Engineer: What surface does this nanobody cover on its target, a short-chain dehydrogenase/reductase (SDR) from Alphaproteobacteria?

The target is: MPREQKRVLITGAGSGIGRALAIEAANLGMSVAICGRRKSALEATGDLIDARRRPLVISADITIAADRRRIADHIRDKWGALDVLVNNAGVIAGGPLEHVHDDALDRIFQTNVIGPIALTRDLMPLLAVARPSRIVNIGSVFGDIPYPGFSVYSASKFAMRGFSIALRRECERNGISVTYAAPRATKTDAADAFADLIVRSRMQLESPDRVAERIWRAVINGDDSVYPSGPERIYILIQRTFPRLIDWALRRQALSSAG

The starting binder is: QVQLVESGGGMVQPGGSLRLSCAASGFTFSFYIMSWVRRAPGKGPEWVSDITPVFGTTWYADSVKGRFTISRDNAKNTLYLQMNSLKPEDTALYYCARVRYTASGKRVHWGQGTQVTVSS

Predicted starting complex, target first:
């Protein structure tokens, strides 16, 4: 096998940003494997890709240990190595904290945090064979700027940001790099979970295709992090240095919306 | 706007050589697979060759393998096709193309083409 081909696994690739990441990886000439819980959604992603570059489909739930083992076995059997792991699988949830039931709380953390971390651990041997290799963790701007109504979701994305930074430092001298991506809400997200918040806060949406393009450009450039190209970068800096200013701005937004 | 401008075509005798160029602008050239496609008189488009953006891996149609060489210069945003041992059946309008798949479908950006004529 020519060393030039990049072999990439993308989780949560049956819809949204994960689907767009798979399509864009194929556009760039990478060898793509996609995984997710629903085989039909993964096949639909494959139908949107050049037939000559059709991805390997692995129907699996990353929160289940046997499924993670099956993913690793498939990648080992087909490629023997993995150049890029994209941890994109996740669930989005909003609403007042008192309405978050235990099963939703568990599902958010299992899918957004524990599953991706365990999968990354299980795939480390394959990433090591392919060095230099890269792990790409898809977070959210809510992993930098916590927002009312998304406390549990924000907590899960803060966890993934912390994991990404610590892992990057751990692997820095071993030829395995880590990229943390913090996209803003997408049109898919608006249809599913964020619709009311977007209207009330006038949040801008991005297309999944543009998000995927930005992430892959950053990965190819070797960047440690990827943020939206807009005022969010300034707001993140403000949150980190002067968080009370963000508190003040959010109070003003709530008063304007309540009026 | 995506722009692809081909040049370097012309008339040549069988066994001759030509080098086609394609100047690209309006997108990040170094991130895209680029293609050459040709359209012979009275025929539909025929894929000729692809080259990947990062590592320059190449693929060729069987009809041109061993005679044509695709290359790219990412610093100059330019795609090339070196055509050697030309045959009359290579006569065609040659297009530089960027093909992109999205969630809403396949998109193709074409240049205007450059004519290659191989005749005795």
């Amino acid at each position: 096998m020519p060393r030039e081909q990049k072999r990439v696994l993308i989780t949560g690739a049956g819809s949204g940003i994960g689907r767009a990441l798979a399509i864009e990886a194929a556009n760039l000439g990478m060898s793509v494997a996609i995984c997710g819980r629903r085989k039909s959604a993964l096949e639909a992603t494959g139908d949107l890709i050049d037939a000559r570059r059709r991805p390997l489909v692995i129907s699996a739930d990353i929160t289940i240990a046997a499924d993670r083992r099956r993913i690793a076995d498939h990648i080992r059997d087909k490629w023997g190595a993995l150049d890029v792991l994209v941890n994109n699988a996740g669930v989005i949830a909003g609403g007042p904290l008192e309405h978050v039931h235990d099963d939703a709380l568990d599902r958010i953390f299992q899918t957004n945090v524990i599953g991706p971390i365990a999968l990354t651990r299980d795939l480390m041997p394959l990433l090591a064979v392919a060095r230099p290799s890269r792990i790409v963790n898809i977070g959210s701007v809510f992993g930098d700027i916590p927002y009312p109504g998304f406390s549990v979701y924000s907590a899960s994305k803060f966890a993934m940001r912390g994991f990404s930074i610590a892992l990057r430092r751990e692997c820095e001298r071993n030829g395995i790099s880590v990229t943390y991506a913090a996209p803003r809400a997408t049109k898919t997200d608006a249809a599913d979970a964020f619709a009311d918040l977007i209207v009330r806060s006038r949040m801008q949406l991005e297309s999944p295709d543009r998000v995927a393009e930005r992430i892959w450009r950053a990965v190819i450039n070797g960047d440690d992090s990827v943020y939206p190209s807009g005022p969010e970068r300034i707001y993140i800096l403000i949150q980190r240095t002067f968080p009370r200013l963000i508190d003040w701005a959010l109070r003003r937004q709530a008063l304007s919306s309540a009026g | 706007q995506v722009q692809l401008v081909e040049s370097g075509g012309g008339m040549v005798q069988p066994g001759g050589s030509l080098r086609l160029s394609c100047a690209a602008s309006g997108f990040t050239f170094s991130f895209y697979i680029m293609s050459w496609v040709r359209r012979a008189p009275g025929k539909g488009p025929e894929w000729v060759s692809d080259i990947t953006p990062v590592f320059g891996t190449t693929w060729y149609a069987d009809s041109v393998k061993g005679r044509f060489t695709i290359s790219r210069d990412n610093a100059k945003n330019t795609l090339y096709l070196q055509m050697n041992s030309l045959k009359p059946e290579d006569t065609a309008l040659y297009y530089c193309a960027r093909v992109r798949y999205t969630a809403s479908g396949k998109r193709v950006h074409w240049g205007q083409g450059t004519q290659v004529t191989v005749s005795s």

Analyst: It covers helices and loops near the target's N-terminus, along with a helix from much later in the chain, a surface rich in charged side chains. All structures and binding changes here are computed, and none is confirmed by measurement. Numbering is sequential along each chain, with no antibody scheme.

Engineer: Would you expect A103->V, in CDR3, to loosen the binder's hold?

Analyst: No, it is predicted to tighten it. Alanine only grazes target I23, L48 and D209. Valine rests against target R19, A20 and D209, with a backbone hydrogen bond to D209, so its extra methyl groups probably fill space that alanine leaves open. This variant becomes the working design.

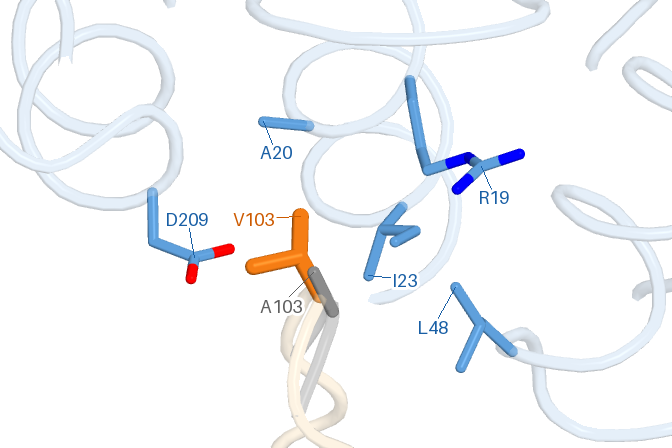
A103->V, with the old side chain gray, the new one orange, and target residues including R19, A20 and D209 blue. Throughout, dashed lines are the polar contacts of just the one model drawn; the discussion ignores those that don't recur across predictions.

Engineer: Does T52->P, in CDR2, weaken or strengthen binding?

Analyst: It strengthens predicted binding. Proline keeps threonine's contact with target G29 and adds a backbone hydrogen bond to target R3. Binder I51 and V54 also engage R3, and the backbone of binder F55 bonds to that of target L28. Proline's ring may hold the loop in a shape that suits this surface. The substitution is kept.

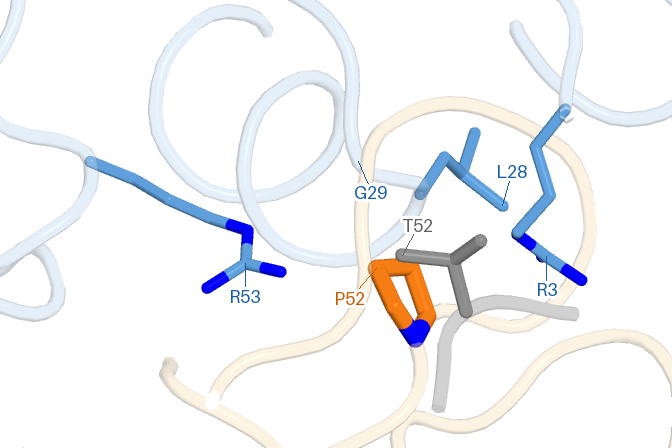
T52->P beside target R3, L28, G29 and R53.

Engineer: Hypothetically, would P53->I next door make binding worse or better?

Analyst: Far worse, in the prediction. Isoleucine still meets target L28 and adds N27, but binder positions 51 to 53 all lose their contacts with target R3, and binder P52 leaves target G29. A new backbone hydrogen bond from binder G56 to target Q5 apparently cannot compensate. P53 stays.

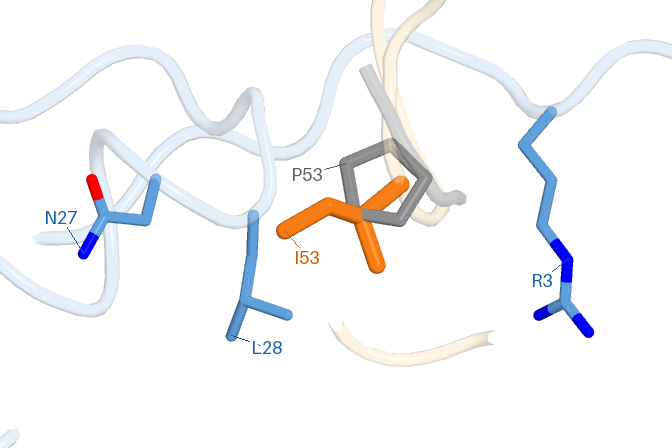
P53->I beside target R3, N27 and L28.

Engineer: Should G56->E, also in CDR2, go into an affinity-maturation round?

Analyst: No, it is expected to undermine binding. Glycine makes backbone hydrogen bonds to target R3 and E4, whereas glutamate just lies against target P2. Binder I51, P52 and V54 lose R3 too, although W47 gains target R52 and V54 gains target I220. Having no side chain probably lets glycine bring the backbones together, and it stays.

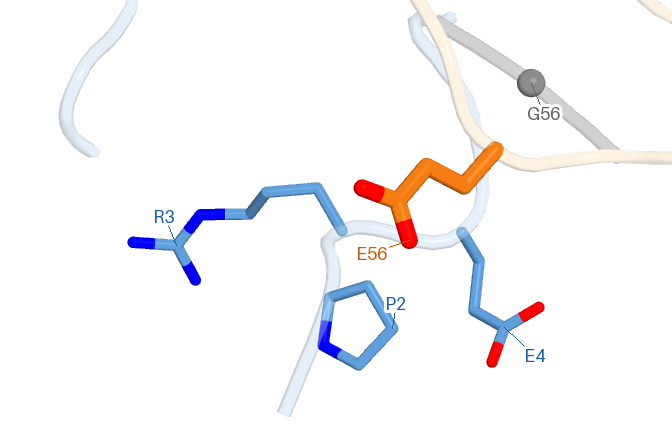
G56->E near target P2, R3 and E4, with the old binder laid onto the new pose.

Engineer: Pick the word for binding after V103->Y in CDR3: stronger or weaker?

Analyst: Neither; it is computed to be about equal. Tyrosine keeps target R19, A20 and the backbone hydrogen bond to D209. It gives up packing against D209, reaches target G16, T188 and P208, and hydrogen-bonds to the G16 backbone. The contacts don't explain why that wider reach brings no gain. Valine remains.

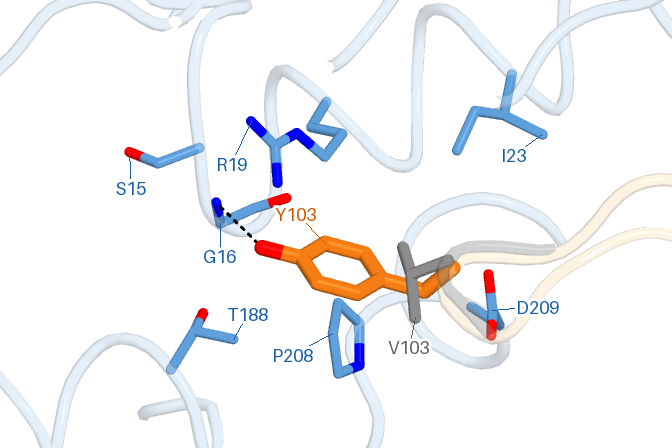
V103->Y among target G16, R19, T188, P208 and D209.

Engineer: Would you expect P53->Q, back in CDR2, to loosen the hold?

Analyst: Yes, the modelled hold loosens. Glutamine retains the backbone hydrogen bond to target R3 and the contact with target L28, and adds N27, so contacts alone don't account for it. With both a hydrophobic and a polar replacement faring worse, I infer that proline's constraint on the backbone matters. The working design keeps it.

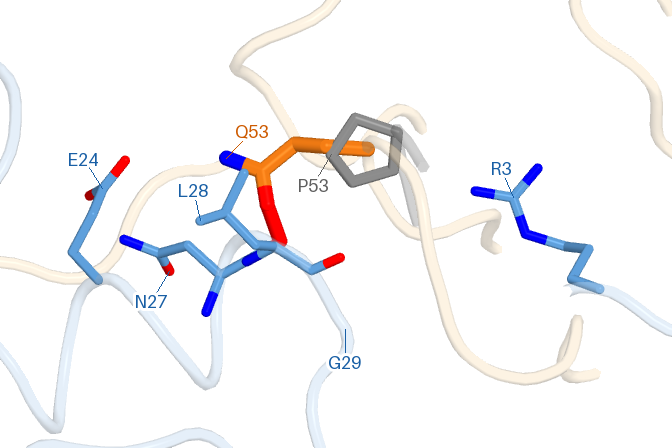
P53->Q near target R3, N27 and L28.

Engineer: Does T102->Y, in CDR3, weaken or strengthen binding?

Analyst: Neither; predicted binding is steady. Both side chains sit against target D209, and the ring finds no new partner. Elsewhere, binder F55 gains a backbone hydrogen bond to target R3, while binder V103 loses target R19. Threonine stays.

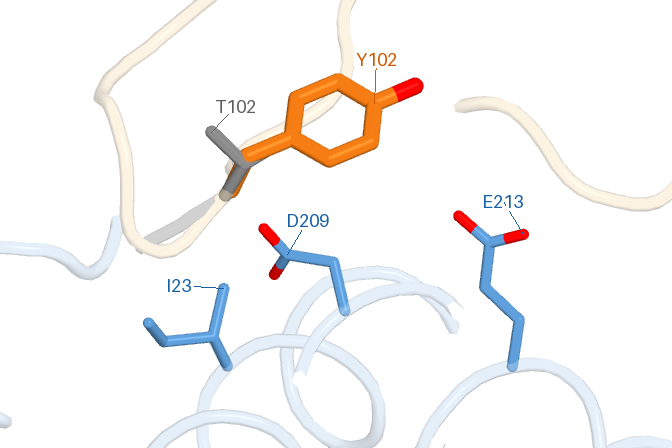
T102->Y with target I23, D209 and E213.

Engineer: Would W59->S, in CDR2, make this a worse binder or a better one?

Analyst: Neither, as modelled. Tryptophan leans on target R52, while serine only brushes target R52 and R53. Binder W47 comes into contact with R52 and may cover for the missing ring. The working design retains W59.

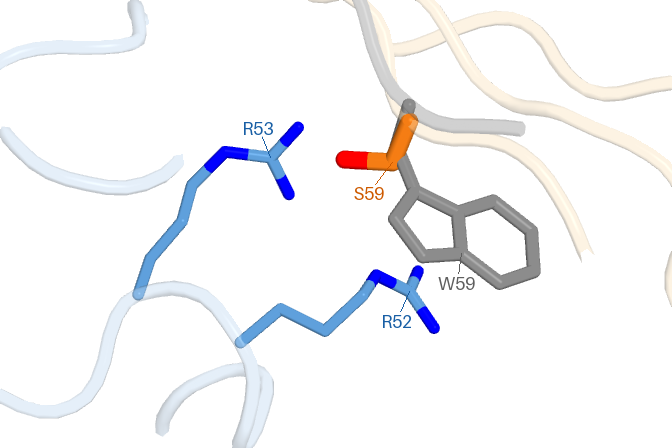
W59->S beside target R52 and R53.

Engineer: Should R100->K, in CDR3, go into affinity maturation?

Analyst: Yes, it is predicted to boost binding. Arginine forms a salt bridge with target E24. Lysine pairs with both E24 and E213 of the target and also lies against N27. The charge is the same, so the slimmer end of lysine may simply fit better between the glutamates. K100 joins the working design.

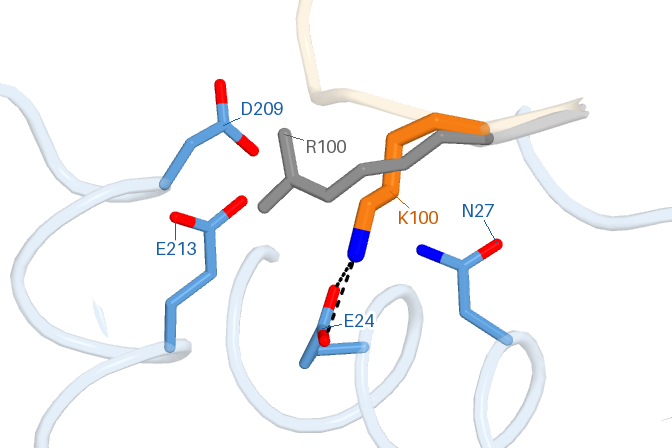
R100->K with target E24, N27, D209 and E213.

Engineer: Which word fits binding with I51->W in CDR2, stronger or weaker?

Analyst: Weaker, by prediction. Either residue contacts target R3, but the surroundings change. Binder I33, P52 and F55 lose target N27, G29 and E4, respectively, and binder R72 comes close to target R3, positive against positive. Binder P53 gains a backbone hydrogen bond to R3 and V54 meets target I220, yet the bulky ring seems to disturb more than it adds. Isoleucine stays.

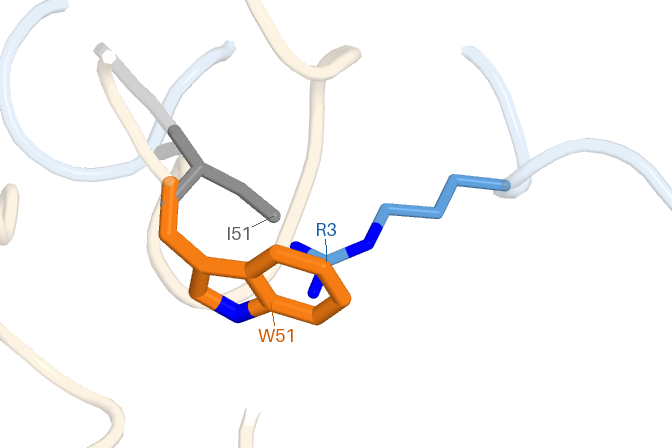
I51->W beside target R3.

Engineer: Would you expect F55->M, in the same loop, to loosen the hold?

Analyst: Yes, the predicted hold loosens greatly. Phenylalanine nestles among target E4, K6, L28, G29, M30 and I220, with backbone hydrogen bonds to R3 and L28. Methionine keeps only the K6 and M30 contacts. It is hydrophobic too, but a flexible chain probably cannot fill this site and seat the backbone as a broad ring does. F55 is retained.

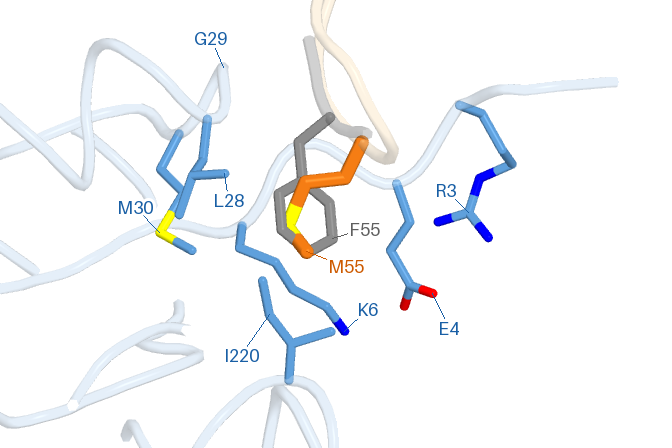
F55->M among target R3, E4, K6, L28, G29, M30 and I220.

Engineer: Does Y101->V, in CDR3, weaken or strengthen binding?

Analyst: It weakens computed binding sharply. The backbone hydrogen bond to target N27 survives, but valine touches target I23 instead of I49 and D50, probably being too short to reach them. The binder's own D50 gains a salt bridge to target R53, without rescuing the variant. Tyrosine stays.

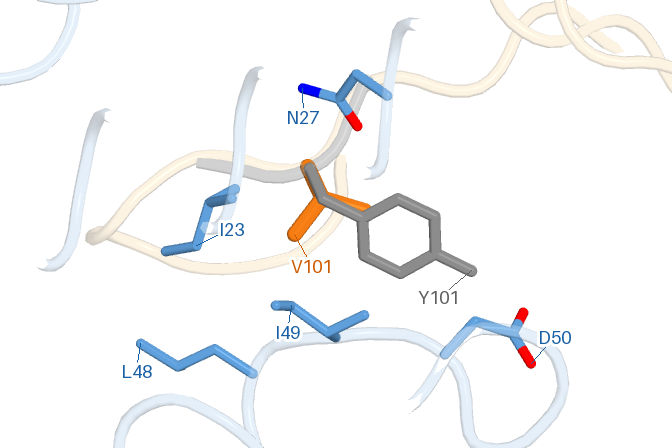
Y101->V with target I23, N27, I49 and D50.

Engineer: Hypothetically, would Y101->F make binding worse or better?

Analyst: Neither, according to the prediction. Phenylalanine preserves the packing against target I49 and D50 and the backbone hydrogen bond to N27. Read alongside the valine step, this suggests that the ring matters and the hydroxyl is dispensable. With nothing gained, Y101 remains.

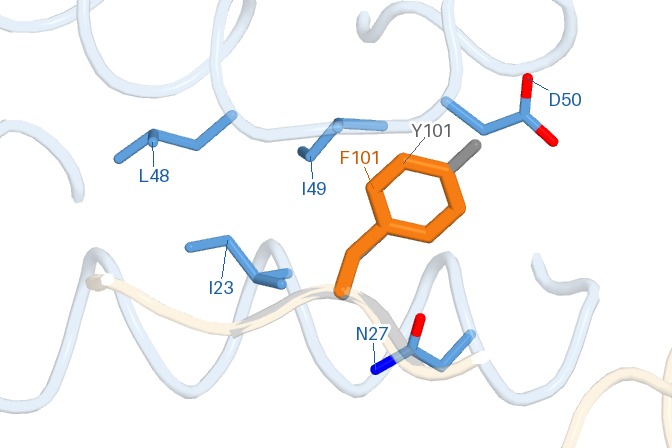
Y101->F with target I23, N27, I49 and D50.

Engineer: Should V103->Y go into affinity maturation now that the binder carries K100?

Analyst: It is optional, as predicted binding is again about the same. Tyrosine once more trades valine's packing against target D209 for G16, T188 and P208, keeping the backbone hydrogen bond to D209. The position seems to have room for a ring without needing one. Valine stays.

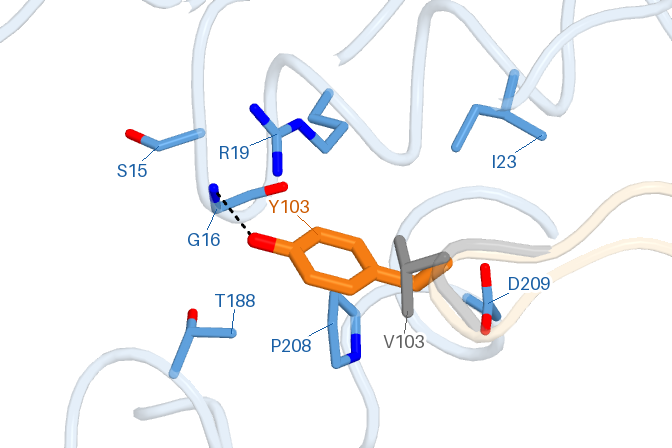
V103->Y beside target G16, R19, T188, P208 and D209.

Engineer: Which design ranks highest overall?

Analyst: The one combining A103->V, T52->P and R100->K. It is predicted to bind far better than the start, and its interface is modelled with confidence.

Its sequence is: QVQLVESGGGMVQPGGSLRLSCAASGFTFSFYIMSWVRRAPGKGPEWVSDIPPVFGTTWYADSVKGRFTISRDNAKNTLYLQMNSLKPEDTALYYCARVKYTVSGKRVHWGQGTQVTVSS

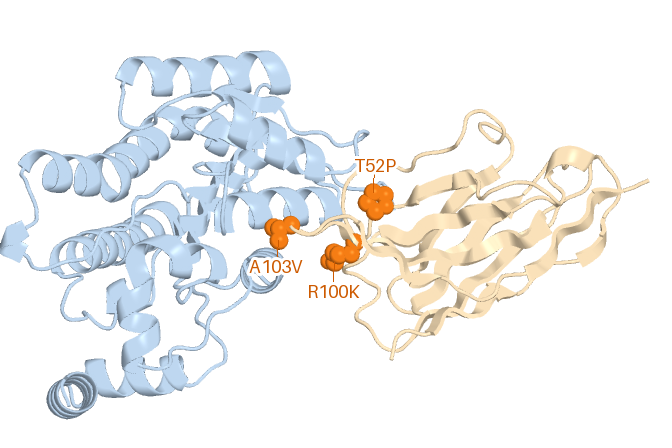
The whole final complex, with the target pale blue, the binder pale orange, and side chains that differ from the start as orange spheres.

Engineer: So what does this target want from a binder?

Analyst: In CDR2, the predictions favor prolines at 52 and 53 and glycine at 56, which appear to present the loop's backbone to target R3 and E4, and phenylalanine at 55 for the site around target L28, M30 and I220. In CDR3, they favor lysine at 100 for target E24 and E213, an aromatic ring at 101 against target I49 and D50, and something larger than alanine at 103, where valine is enough.

Serine at binder position 59 and tyrosine at 102 appear tolerated. The predictions argue against replacing P53, putting glutamate at 56, crowding 51 with tryptophan, or giving up the rings at 55 and 101.